Scientist: The target is the minor capsid protein from Enterobacteriaceae, with this sequence: MALLSDVQKTIRTSLNNIMPIRKAMNIQAGKDLFILVSVNQTYSPTNFGTQRQTGTFDFQFLLVPEPSVQLPADTFGTIFEYFRTNTIKEFKDNNVTLLSYEFQDSEQVTDPTTGYQSLSFAINIVATQKP

The starting binder is: DEYFELRIKSKYKDRLKNYLLEYTERNGFPITMFLIRLSKGIYEFTIPFDENLSEREKRRHRRIIERYWRRLN

Every structure and outcome here reflects a computed picture of the interface rather than a laboratory measurement.

The first step is L35F, in the binder's second strand. What happens?

Colleague: Leu35 pairs its backbone with target Tyr101 and Phe103 and rests against Glu102. The mutation is predicted to destabilize the complex, so the start remains the working design. No reliable pose emerges, perhaps because the ring is too bulky beside the paired strands.

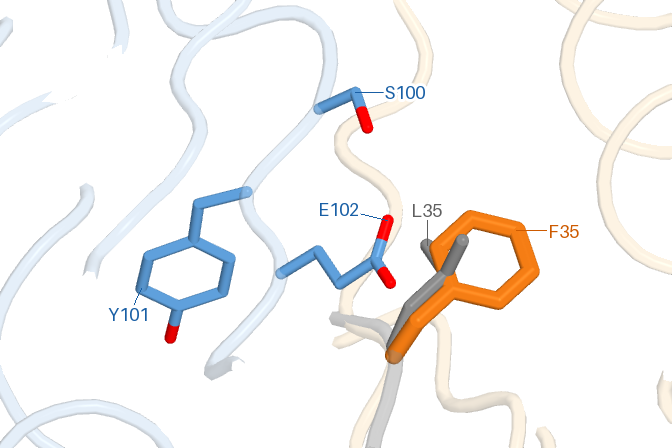
L35F near target Ser100, Tyr101 and Glu102, with the old side chain gray, the new one orange and target residues blue. The close-ups each come from a single predicted structure, whose polar contacts are dashed; some don't hold up in repeat predictions, and the text doesn't count them.

Scientist: What about I31Y, where the isoleucine only grazes target Leu98 and Leu99?

Colleague: That is predicted to stabilize the complex greatly, and it enters the working design. Tyr31 makes no lasting target contact, but binder Phe29 now lies against target Arg52, Thr97 and Leu99. Binder Tyr3 and Glu25 release target Arg84 and Phe48, respectively. The benefit may be indirect, through positioning of the loop carrying Phe29.

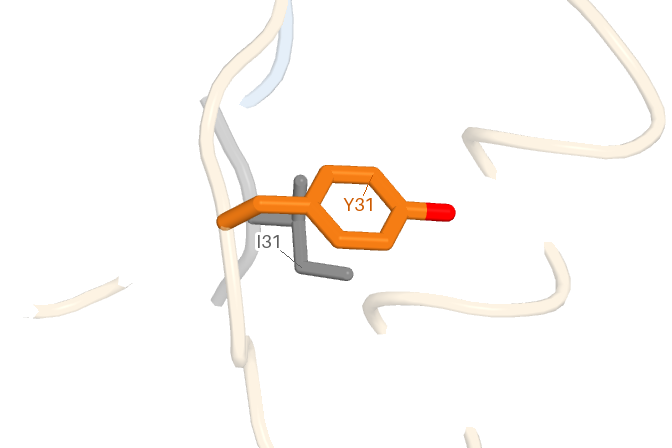
I31Y in the binder's second strand.

Scientist: Next come K17R in the first helix and F29T in that loop.

Colleague: Lys17 forms a salt bridge with target Glu102 and a hydrogen bond with Asn124, while Phe29 covers target Arg52, Thr97, Leu99 and Thr128. Together the mutations are predicted to destabilize the complex severely, leaving its arrangement uncertain. Losing the broad aromatic surface could explain this, though the arginine may contribute.

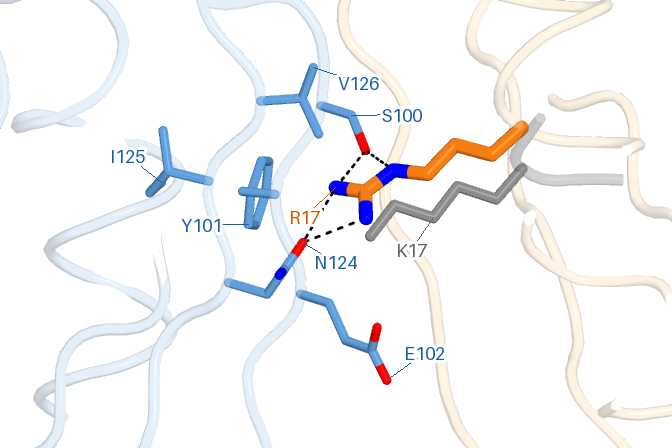
K17R beside target Glu102, Asn124 and Val126.

Scientist: And F29E with T32V?

Colleague: Besides the same ring, this replaces Thr32, which touches target Ile88 and Leu98 and hydrogen-bonds to the Leu98 backbone. Strong destabilization is predicted, with no dependable pose. Glutamate brings charge to a partly nonpolar patch, and valine lacks threonine's hydroxyl, so either could be responsible.

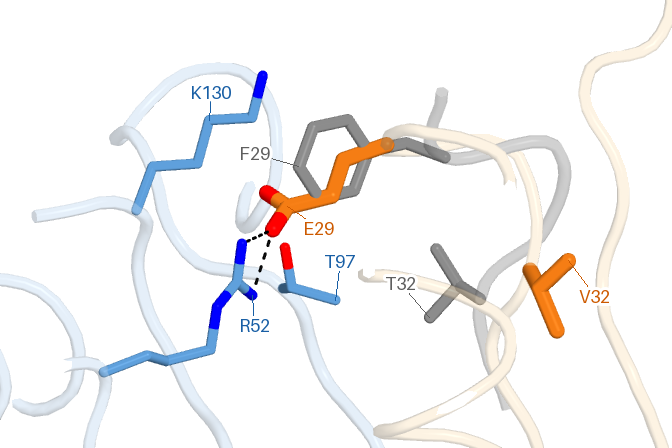
F29E and T32V near target Arg52, Thr97 and Lys130, with the old binder overlaid on the new pose.

Scientist: How does M33Q fare, in the second strand?

Colleague: Met33 makes backbone hydrogen bonds with target Leu99 and Tyr101 and lies over Ser100. Glutamine is predicted to destabilize the complex sharply, and the binder cannot be placed with confidence. The side chains are similar in length, which suggests that methionine's nonpolar character matters.

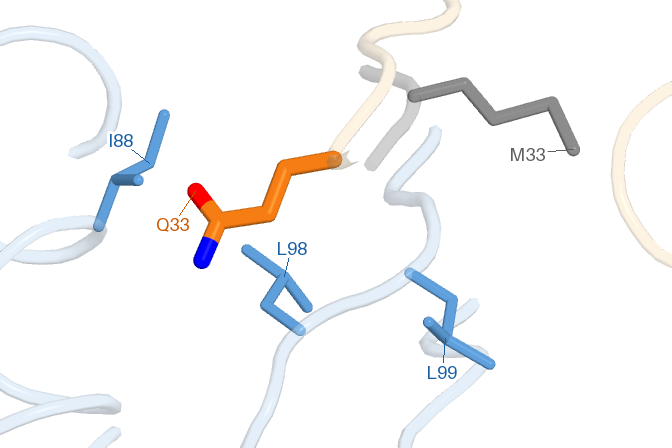
M33Q with target Ile88, Leu98 and Leu99, the old binder superimposed on the new pose.

Scientist: Suppose that methionine over target Ser100 becomes aromatic, with M33F.

Colleague: The prediction is a much less stable complex. Phe33 keeps the backbone bonds and the Ser100 contact, but binder Phe29 leaves target Thr97, while binder Glu25 regains target Phe48. A rigid ring may shift its neighbors, so the position seems to need flexibility as well as hydrophobicity.

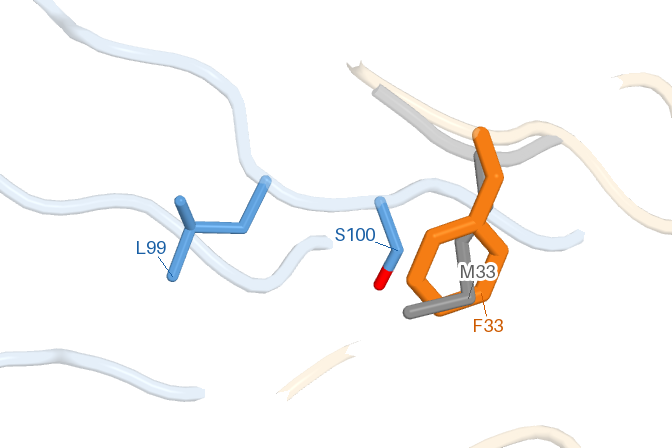
M33F next to target Leu99 and Ser100.

Scientist: What do E25Q and F29D do together?

Colleague: Glu25, in the first helix, only brushes target Thr54, whereas Phe29 covers the patch around target Thr97. The pair is predicted to destabilize the complex heavily, and no clear pose results. Every variant lacking Phe29 fares badly, which implicates the ring, although each carries a second mutation.

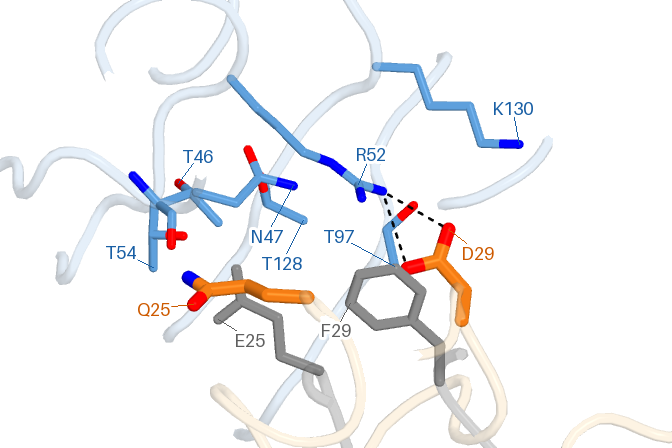
F29D and E25Q near target Arg52, Thr54, Thr97 and Thr128.

Scientist: The next step combines E5Q and L21I.

Colleague: Glu5, in the first strand, hardly reaches target Arg84, and Leu21 extends from the first helix onto target Leu99 and Val126. A large loss of stability is predicted. There is no trustworthy pose to inspect, but isoleucine branches near the backbone and may fit this helical site poorly. Its effect cannot be separated from that of E5Q.

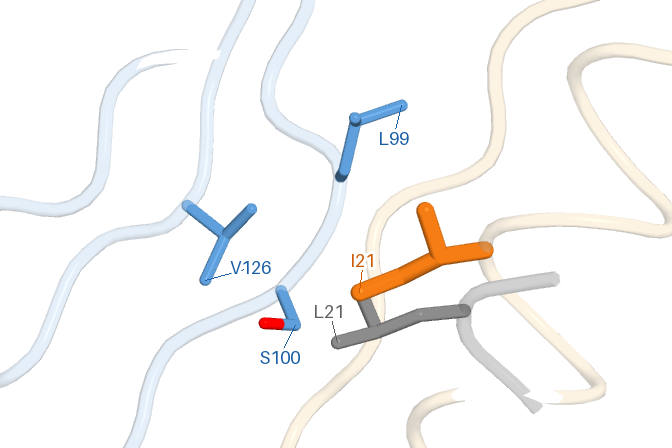
L21I facing target Leu99, Ser100 and Val126.

Scientist: How about K13H, T24L and I36Y at once?

Colleague: In the helix, Lys13 forms a salt bridge with target Glu102 and Thr24 skims target Leu99. In the second strand, Ile36 meets target Phe80. These mutations are predicted to destabilize the complex greatly. His13 hydrogen-bonds to Glu102, Tyr36 still meets Phe80, and Leu24 settles against Leu99 as binder Leu21 loses it. The missing salt bridge and displaced leucine are both plausible causes.

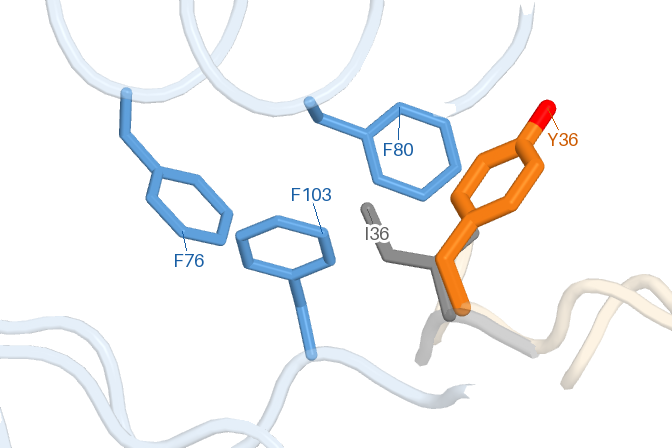
I36Y among target Phe76, Phe80 and Phe103.

Scientist: And F34V alone?

Colleague: Phe34 reaches from the second strand to target Arg84, Ile88 and Tyr101. Valine is predicted to leave the complex far less stable. The pose becomes uncertain, probably because so short a side chain cannot fill the space between the target's helix and strand.

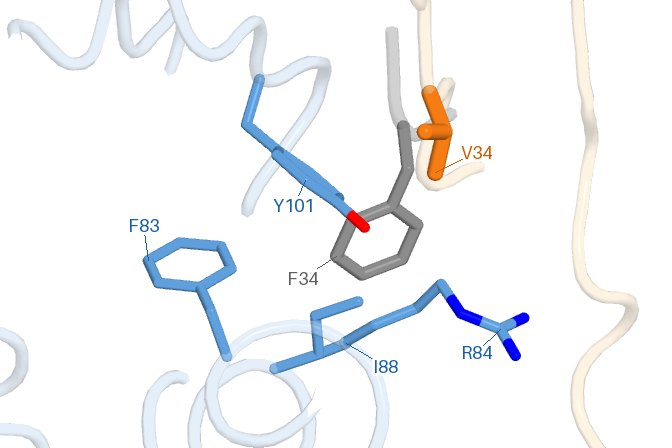
F34V near target Phe83, Arg84, Ile88 and Tyr101.

Scientist: What follows from L35I with P48Y?

Colleague: Leu35 pairs with target Tyr101 and Phe103 and touches Glu102, while Pro48, in the third strand, contacts target Ile88. This combination is predicted to stabilize the complex, and both mutations join the working design. Ile35 preserves leucine's contacts. Tyr48 keeps Ile88 and adds packing and a hydrogen bond with target Arg84. Either that reach or isoleucine's preference for strands could help.

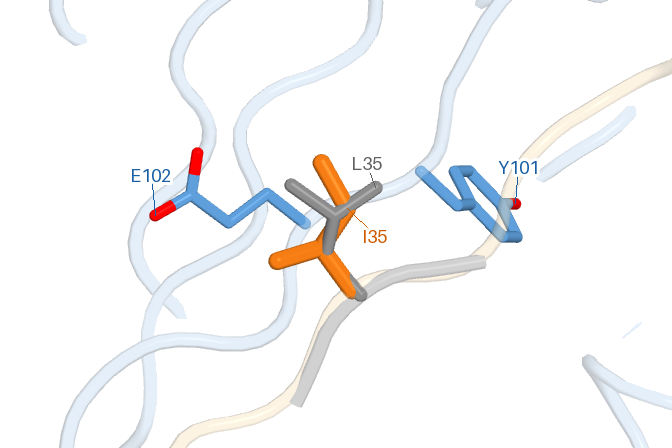
L35I alongside target Tyr101 and Glu102.

Scientist: From there, what about I35N and T46Q?

Colleague: Ile35 holds the strand pairing just described, and Thr46, in the third strand, lightly touches target Arg84. Destabilization is predicted. Gln46 still only grazes Arg84. Asn35 gains a hydrogen bond to target Ser100 but loses the backbone bond to Phe103, and binder Lys17 loses its salt bridge to target Glu102. A polar residue at 35 may loosen the pairing.

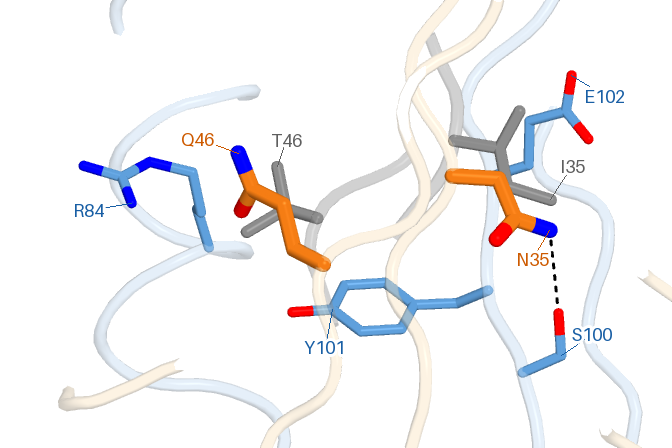
I35N and T46Q with target Arg84, Ser100, Tyr101 and Glu102.

Scientist: Y48Q replaces the tyrosine touching target Arg84 and Ile88. How does it compare?

Colleague: Predicted stability is essentially unchanged, and the working design keeps Tyr48. Gln48 touches only Ile88, so the Arg84 contacts seem dispensable and are a doubtful explanation for the earlier gain.

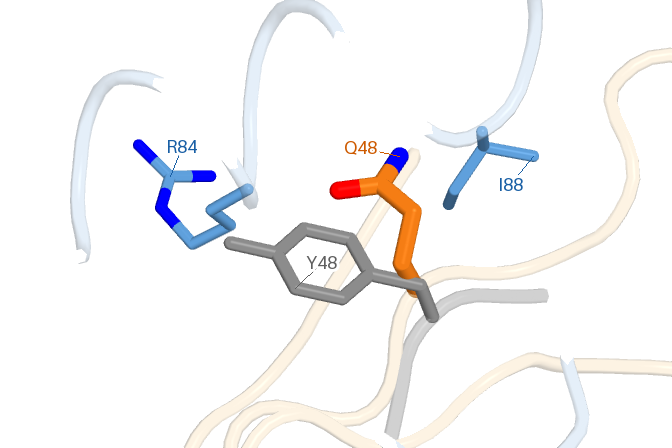
Y48Q beside target Arg84 and Ile88.

Scientist: And L21F, where the leucine sits on target Leu99 and Val126?

Colleague: It is predicted to destabilize the complex strongly. Phe21 retains both contacts and adds target Ser100, so the contacts do not explain the result. Considered alongside L21I, it suggests that leucine's particular shape matters.

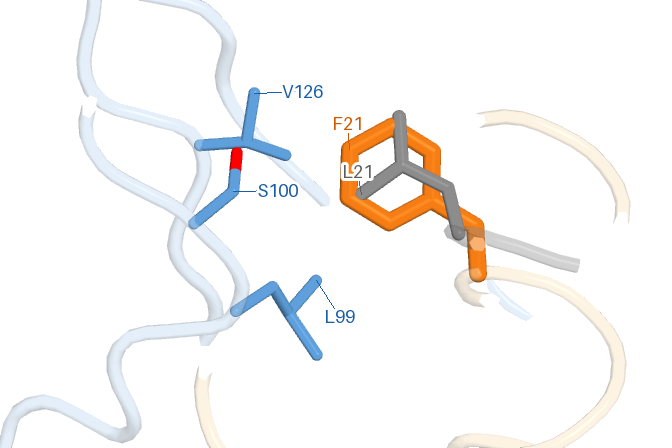
L21F opposite target Leu99, Ser100 and Val126.

Scientist: What happens with I35R and I36V?

Colleague: Ile35 pairs with target Tyr101 and Phe103, and Ile36 leans on target Phe80. The complex is predicted to be greatly destabilized. Arg35 forms a salt bridge with target Glu102 and hydrogen bonds with Ser100 and Asn124, but loses the Phe103 pairing. Binder Lys13 and Lys17 lose their bridges to Glu102, Lys17 also loses Asn124, and Val36 has no stable contact. Arginine seems to take over the lysines' partners, while valine may be too short.

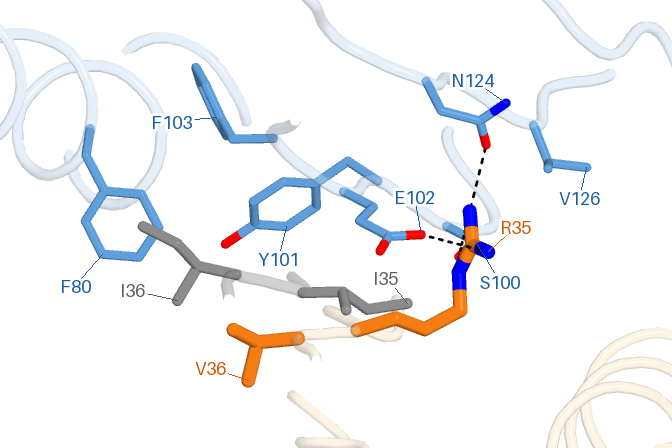
I35R and I36V near target Phe80, Ser100, Glu102, Phe103 and Asn124.

Scientist: How do D1S, E5I and F34L fare together?

Colleague: Asp1, at the binder's tip, and Glu5 have no persistent target contact, while Phe34 now touches target Arg84, Tyr101 and Phe103. The set is predicted to stabilize the complex, and all three are kept. Ser1 and Ile5 stay off the interface, whereas Leu34 retains the ring's partners and adds target Phe80. Leucine may fit this hollow better while reaching farther than valine, although no variant isolates it.

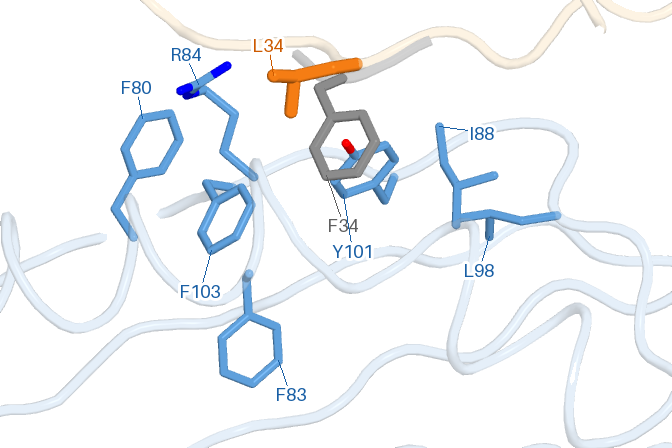
F34L amid target Phe80, Arg84, Tyr101 and Phe103.

Scientist: Which design comes out best overall?

Colleague: The one carrying D1S, E5I, I31Y, F34L, L35I and P48Y, which has a confidently modelled interface and is predicted to form a far more stable complex than the start: SEYFILRIKSKYKDRLKNYLLEYTERNGFPYTMLIIRLSKGIYEFTIYFDENLSEREKRRHRRIIERYWRRLN

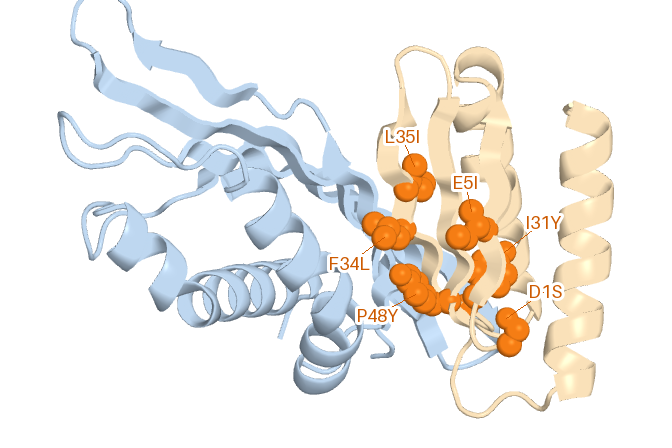
The whole final complex, with the target pale blue, the binder pale orange and side chains that differ from the start as orange spheres.

Scientist: So what does this target want from a binder?

Colleague: The predictions favor a strand that pairs with target Leu99, Tyr101 and Phe103 through binder positions 33 and 35, with flexible methionine at 33 and isoleucine or leucine at 35. Position 34 suits a nonpolar side chain long enough to reach between the target's helix and strand. Nearby, binder Thr32 bonds to the backbone of target Leu98, binder Ile36 covers target Phe80, and tyrosine at 31 appears to help indirectly.

Around that strand, they favor binder Phe29 over target Arg52 and Thr97, binder Leu21 on target Leu99 and Val126, and lysines at 13 and 17 beside target Glu102. Binder position 48 accepts tyrosine or glutamine against target Ile88.

They disfavor phenylalanine at binder positions 21, 33 and 35, glutamine at 33 and valine at 34. Polar or charged replacements at 29 and 35 also look unfavorable, though that evidence comes from combined mutations. Added contacts are no guarantee of better predicted stability, especially when they displace existing ones.